A binder for this site on a bacterial SRPBCC domain-containing protein had to satisfy two kinds of chemistry at once. Tryptophans, methionines and other nonpolar residues offered surface to bury, but among them lay charged side chains, mostly acidic, which are costly to take out of water without a partner.

The target sequence was: MKNSHRNSALKIVRKFDVAPEKVFDAFTKPEAMRVWWTSDTEFDIDLKVGGQWTITREENDMTLTMTGEYLEVDPPHRLKYTIAMPQFSPNSDVIMIDIKPDRKGCVVTFVQTGKDIAAELHELPEGAVSESEKGWQQGFDLMAAAWKNKQE

The starting design, an 83-residue minibinder, was: NKKEIKKDIIKKIKEFKELKKIVKKLYYDIFVKGEPPEDPFWFYILVFRYKRFKQYILKLIEDSDDLDELLKPFQAVVNSDDN

Modelled complex:
Amino acid sequence: MKNSHRNSALKIVRKFDVAPEKVFDAFTKPEAMRVWWTSDTEFDIDLKVGGQWTITREENDMTLTMTGEYLEVDPPHRLKYTIAMPQFSPNSDVIMIDIKPDRKGCVVTFVQTGKDIAAELHELPEGAVSESEKGWQQGFDLMAAAWKNKQE
Amino acid sequence: NKKEIKKDIIKKIKEFKELKKIVKKLYYDIFVKGEPPEDPFWFYILVFRYKRFKQYILKLIEDSDDLDELLKPFQAVVNSDDN
């Protein structure tokens, strides 16, 4: 019997028709990140193990900040980092992204673990899609749409 | 120390009021107008980060020594999730 840790981690698997480098850049380079974050988002990225990343945006006189530390940086195949919004939670989650070549494209495995995502998942009815998953999937959809439009 | 803790709690309550306005607008746009947010940032903070922030503020208030009376009116603002 497969043990389901069905409320402890968020896992997303996506296939894309672009090389692994395109996906890695979309998570690590501001110019590629703007494809799936709005243009009013500011990025401060020190892409190395132990380096900090920060995403900042302004909304209604409020500065909103997401931030973390890189734990593993192995372009173009693997990225691991912490993610937090310290204004709203004392916790940090961990994101792991694994990008494997698949023919002319790649298969991306995205995993989020930690107290915040675990708490979110435990509040859901079985089989429901969390708001965090909806957000990451929208990001992946925006990436895919942008890459498709650049064909030609 | 306690002065800085009180200042931080008051700042978080102000941020909660602003975030509440943002979340209500996003909720209206998504569930009434049927228009998804423009990027994934808003999903990440929309329902579960907003609720997490609410619980975080309530815990900070509860963990305060004699600050409960000064912060009690702000606790009512945080507890008002049906408006």

Every structure and every change in binding described here was computed, not measured.

At the outset, the binder's second helix supplied most of the interface, from P37 to Y56, while its first helix rested against target E59, M62 and F88. Each trial made a pair of substitutions in the template, meaning the best design so far.

Trial 1 looked at E15P and I45L, and the prediction was sharply reduced binding. Binder E15, in the first helix, had lain against target M62, while I45, in the second, had only grazed target L64 and M85. The variant could not be placed reliably on the target. Proline lacks the amide hydrogen a helix needs, making it the likelier culprit, though the leucine could not be cleared.

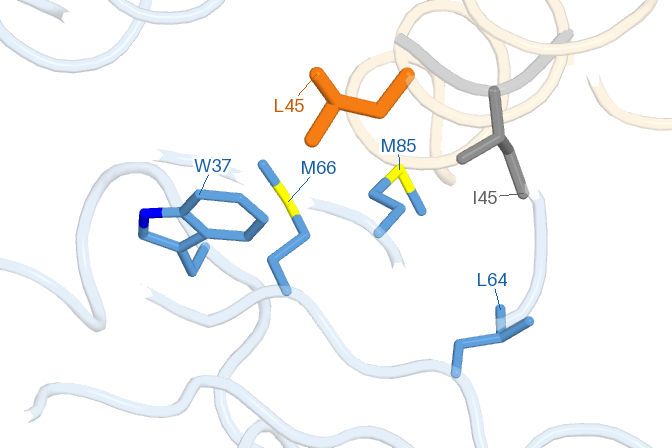
Binder I45L near target W37, L64, M66 and M85, with the old side chain in gray, the new one in orange and target residues in blue. Dashes in these pictures mark polar contacts in a single prediction; the text goes by what most predictions agree on, which may be fewer bonds.

With E15K and F43Q in place in trial 2, the binder was predicted to fall far short of the template. The first reversed a charge beside target M62, and the second replaced a ring that had covered target K134 and G135 with a polar amide. No dependable pose emerged to show which mattered.

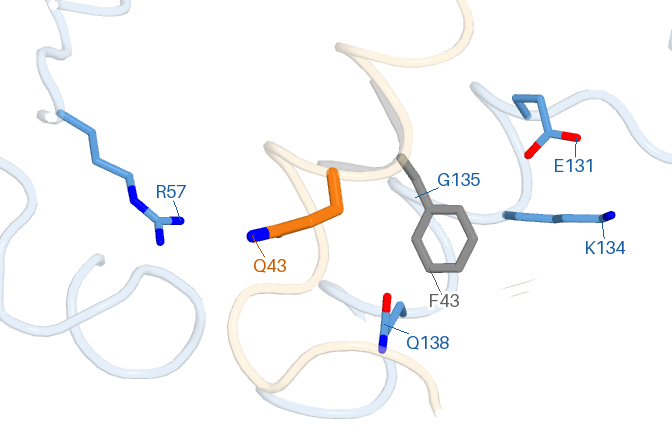
Binder F43Q with target E131, K134, G135 and Q138.

For P40T and F41Y, in trial 3, predicted affinity was greatly diminished. Early in the second helix, binder P40 had met target W36, G135 and G139, and F41 had met target W37, R57, L64 and M66. Both substitutions brought hydroxyls into largely nonpolar surroundings, possibly at a cost in desolvation, but the new pose was too uncertain to tell.

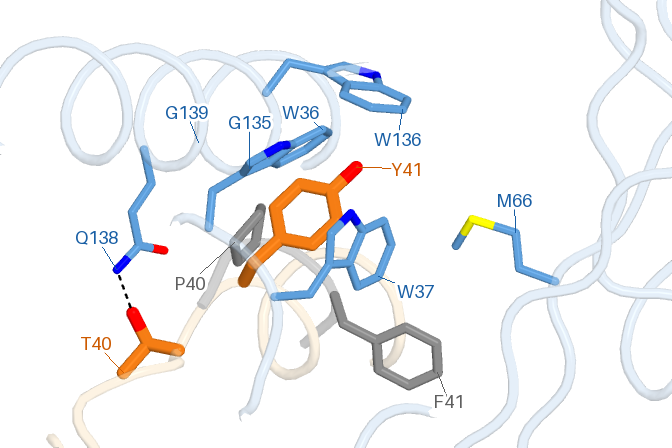
Binder P40T and F41Y with target W36, W37, M66, G135 and G139.

The F41G and F43Y variant of trial 4 was expected to bind much worse, and again had no trustworthy pose. Glycine removed the ring beside target W37 and may have loosened the helix, while tyrosine added a hydroxyl to the ring that had faced target K134 and G135.

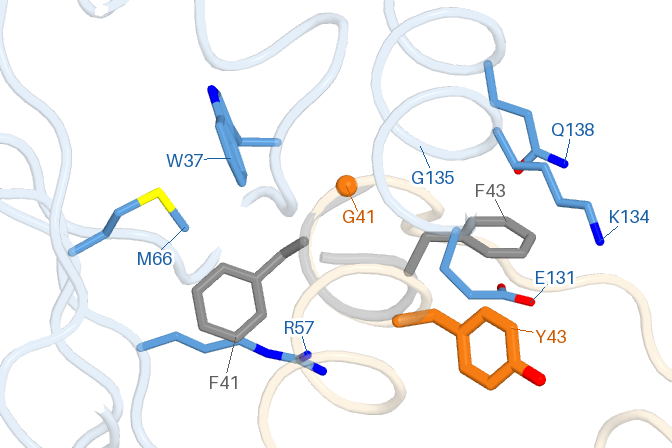
Binder F41G and F43Y with target W37, M66, K134 and G135.

In trial 5, the effect of E18Q and Y56W on predicted binding was positive. Binder Q18 lay against target M62 as the glutamate had. At binder position 56, tyrosine had reached only target P90, whereas tryptophan spread across F88, S89 and P90, and binder R52 also gained contact with target D116. Broader coverage of the loop could explain the gain, as could shedding a negative charge near an acidic target. Both substitutions entered the template.

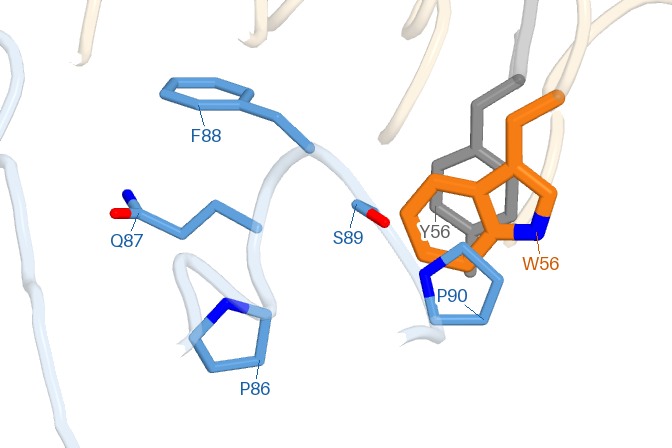
Binder Y56W beside target F88, S89 and P90.

Trial 6 examined L46P and K51L, and the prediction was much weaker binding. Neither binder residue had held a steady contact, and the variant found no reliable placement. A proline in the middle of the main binding helix probably distorted it.

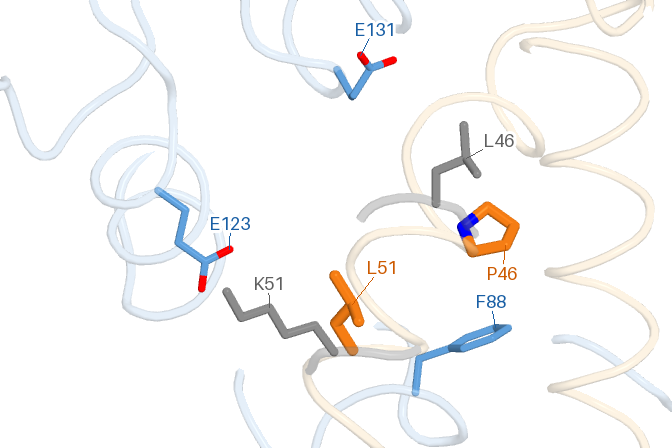
Binder L46P and K51L with target F88, E123 and E131.

Carrying D66H and L71K, the binder of trial 7 outperformed the template by a wide computed margin. Binder position 66 lay in a loop and 71 in the third helix, and neither engaged the target steadily before or after, so the contacts did not explain the gain. Both substitutions were carried forward.

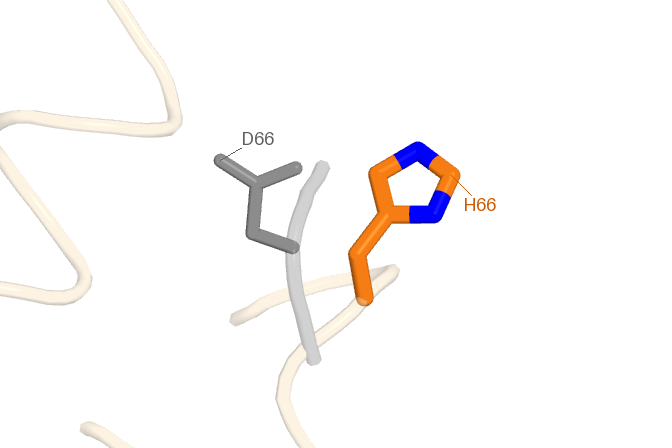
Binder D66H, with no target residue close enough to be drawn.

After K17S and F41G, in trial 8, modelled affinity stood far below the template's. Binder position 17, in the first helix, stayed off the interface. In the updated template, binder F41 nestled among target W36, W37, G135 and W136, whereas glycine merely brushed G135. Farther along, binder F48 lost target I117 and binder R52 lost target D116, suggesting that the ring helped seat the whole helix in this template.

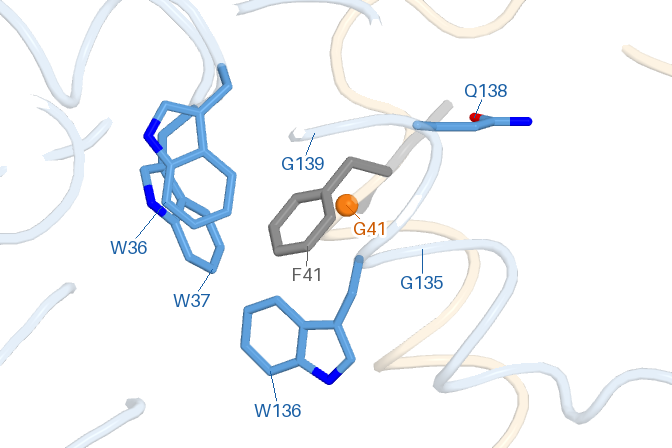
Binder F41G with target W36, W37, G135 and W136.

The F41G and Q55A variant of trial 9 was also predicted to bind much worse. Glycine only skimmed target G135 and Q138, and alanine gave up the hydrogen bond from binder Q55 to target E123. Binder I45 picked up target W37 and M66, apparently a poor replacement for what had gone.

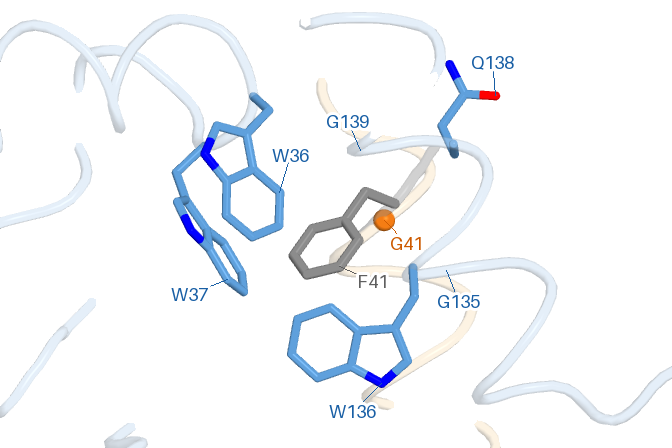
Binder F41G with target W36, W37, G135 and Q138.

The computed effect of F41S and R52K in trial 10 was strongly negative. Serine kept only target W37 from the ring's former neighbours. Binder R52 had lain along target D116, A119 and E120 and formed a salt bridge with E123; lysine preserved the charge but lost the bridge and made only glancing contacts. Either loss could have contributed.

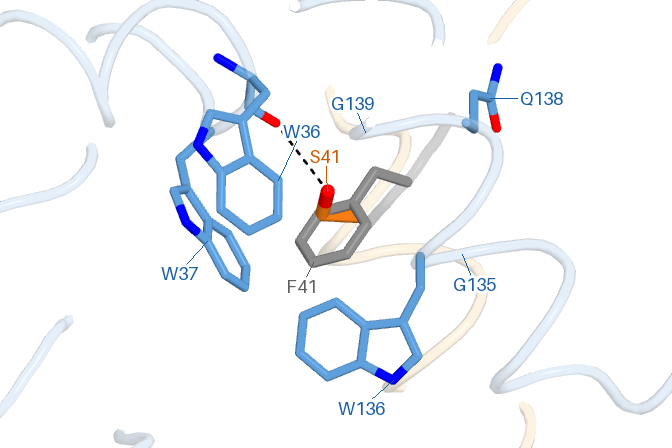
Binder F41S with target W36, W37, G135 and W136.

Trial 11 tested Q18E and W56Y, restoring the starting residues, and the call was a large drop in predicted binding. Binder E18 still touched target M62, and this time Y56 spanned target F88, S89 and P90 just as tryptophan had. The result agreed with trial 5, but the unchanged partners left it unexplained, and ring size and charge remained entangled.

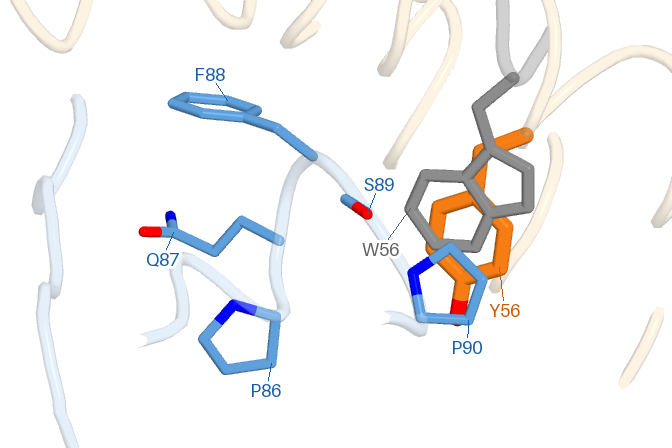
Binder W56Y beside target F88, S89 and P90.

With K3E and F41G, in trial 12, the binder was predicted to underperform the template badly. Binder position 3 had no steady contact in either form. Glycine again left the target's tryptophans, and a new hydrogen bond from binder W42 to target T41 did not compensate. Similar losses with different companion substitutions pointed to F41G as the common cause.

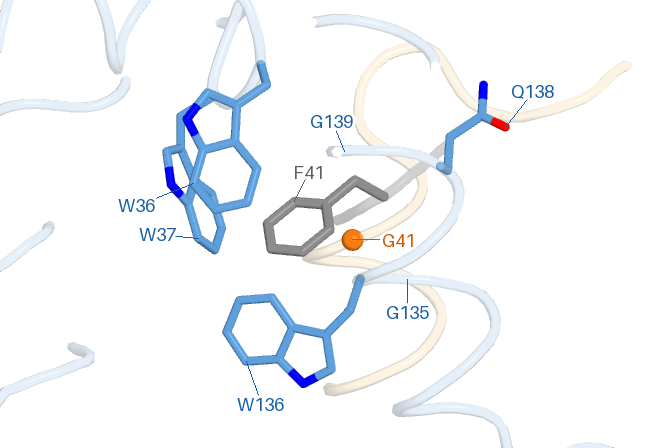
Binder F41G with target W36, W37, W136 and G139.

For R49Y and W56S, in trial 13, predicted affinity was roughly retained, and the template stayed. Binder R49 had touched target M85 and formed a salt bridge with D116; tyrosine exchanged that bridge for a broader footing on target A84, M85, F88 and S89. Binder S56, meanwhile, scarcely reached target P90. A gain at one position may have cancelled a loss at the other.

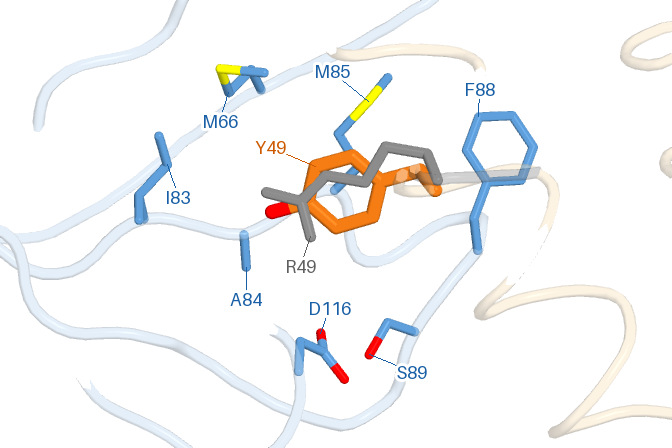
Binder R49Y with target A84, M85, F88, S89 and D116.

The Y44F and F53Y variant of trial 14 was expected to bind far worse. Binder Y44 had rested on target E131, K134 and G135, and without its hydroxyl it kept only G135. Binder Y53 still lay against target F88 but lacked the backbone hydrogen bond that F53 had made to it. Binder F41 also lost target W36 and G135, so these small chemical changes may have shifted the helix.

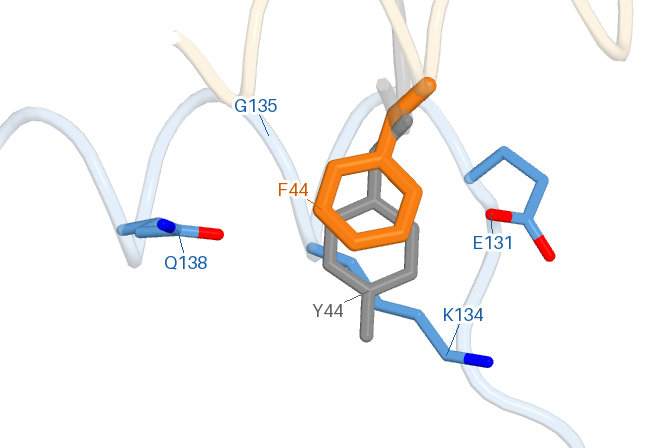
Binder Y44F with target E131, K134, G135 and Q138.

In trial 15, Y44T and R52L had a strongly negative effect on modelled binding. Threonine, a beta-branched residue less suited to helices, kept target E131 and G135 but lost K134, as phenylalanine had. Leucine retained only target D116 and could not pair with E123. Both long, polar-tipped side chains seemed better suited to this charged surface, though their contributions were not separated.

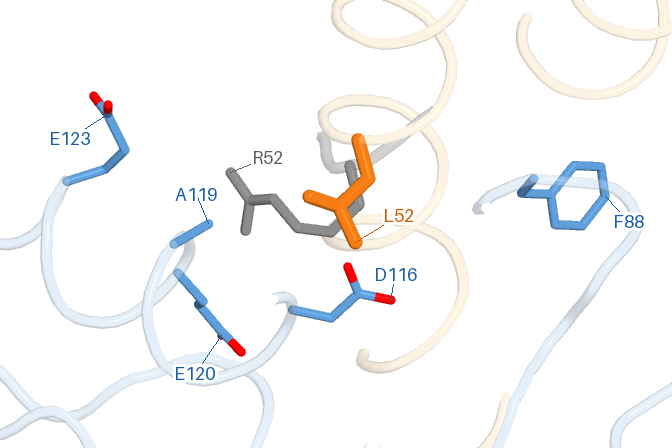
Binder R52L with target D116, A119, E120 and E123.

Trial 16 looked at I22V and W42L, and the prediction was essentially unchanged binding, so neither was kept. Valine preserved the first helix's contacts with target E59 and M62. Binder W42 had covered target W37, R57, L64 and M66, whereas leucine met R57 and E59. Either the indole was dispensable or new contacts, including a salt bridge from binder K51 to target E131, made up for it.

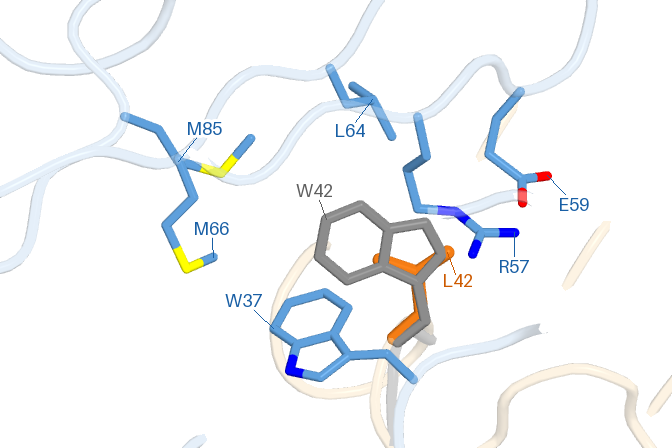
Binder W42L with target W37, R57, E59, L64 and M66.

With I45N and R52Q in place in trial 17, the binder about matched the template in predicted binding and did not replace it. Binder position 45 remained only lightly engaged. Glutamine at 52 lost the salt bridge to target E123 but hydrogen-bonded to target D116. Neither lysine nor leucine had formed such a bond, which suggested that a well-placed polar interaction might matter more here than charge.

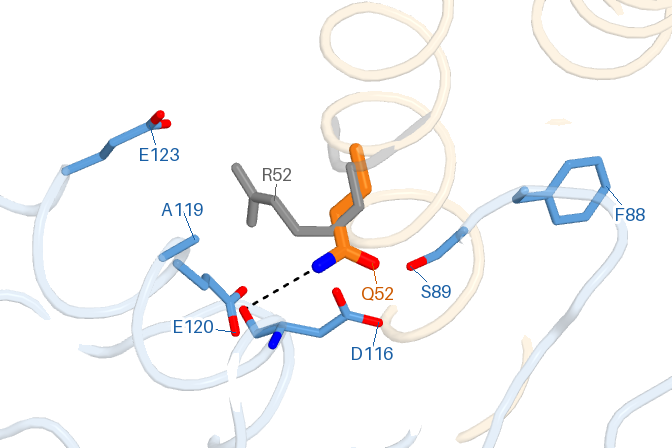
Binder R52Q with target D116, A119, E120 and E123.

For P40L and R49Y, in trial 18, predicted affinity improved over the template. Leucine touched target Q138 as proline had. Tyrosine again surrendered the salt bridge to target D116 and lay across M66, A84, M85, F88 and S89, this time with binder W56 still present. Binder P37 gained a backbone hydrogen bond to target Q138, and binder K51 a salt bridge to target E131. An aromatic ring plausibly suited this methionine-rich patch, although the leucine may have shared the credit. Both joined the template.

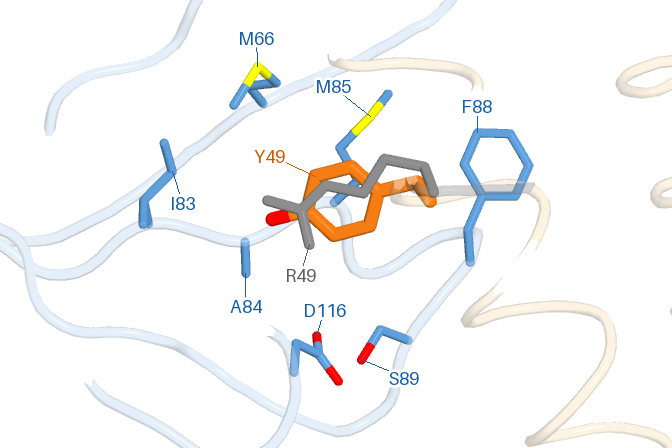
Binder R49Y with target M66, A84, M85, F88 and S89.

The F41G and W42H variant of trial 19 was predicted to bind about the same, and was not adopted. Glycine lost the target's tryptophans and just grazed G135 and Q138, while histidine kept target R57 but lost W37 and L64. The contacts did not explain this tolerance of a substitution that had always accompanied large losses. Perhaps binder L40 and Y49 had reduced the dependence on F41, or H42 compensated in some way.

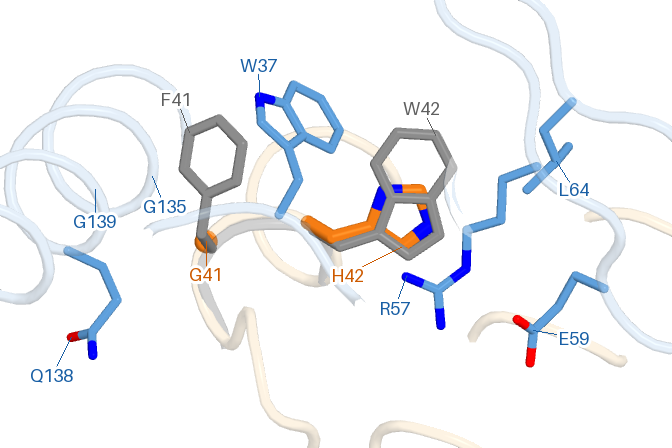
Binder F41G and W42H with target W37, R57, L64, G135 and Q138.

The best design overall was therefore that of trial 18, carrying E18Q, P40L, R49Y, Y56W, D66H and L71K. It had a confidently modelled interface and was predicted to bind far better than the starting design.

Its sequence was: NKKEIKKDIIKKIKEFKQLKKIVKKLYYDIFVKGEPPEDLFWFYILVFYYKRFKQWILKLIEDSDHLDELKKPFQAVVNSDDN

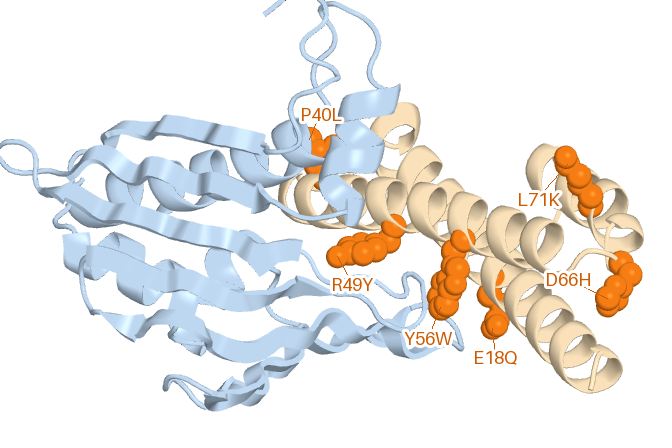
The whole final complex, with the target in pale blue, the binder in pale orange and side chains that differ from the start as orange spheres.

What the predictions favored against this target was an intact helix presenting aromatic rings to the nonpolar patches and long polar side chains to the charged ones. On the binder, that meant phenylalanine at 41 against target W36, W37 and W136, tyrosine at 49 over target M66 and M85, and F53 and W56 along the target's F88 to P90 loop. The charged surface was best met by binder Y44 beside target E131 and K134, and by a hydrogen-bond donor at 52, arginine or perhaps glutamine, reaching target E123 or D116. Binder F48 covered target D116, I117 and E120, while binder D39 and K51 paired with target R57 and E131, respectively.

Because substitutions came in pairs, these individual preferences remained inferences: binder Q18 arrived with W56, L40 with Y49, and H66 with K71, the last pair helping from outside the interface. Binder positions 22, 42 and 45 accepted some smaller or more polar residues. The predictions argued against prolines well inside helices, against disturbing the rings at 43, 44 and 53, and against shrinking F41, which was tolerated only alongside H42 in the final template.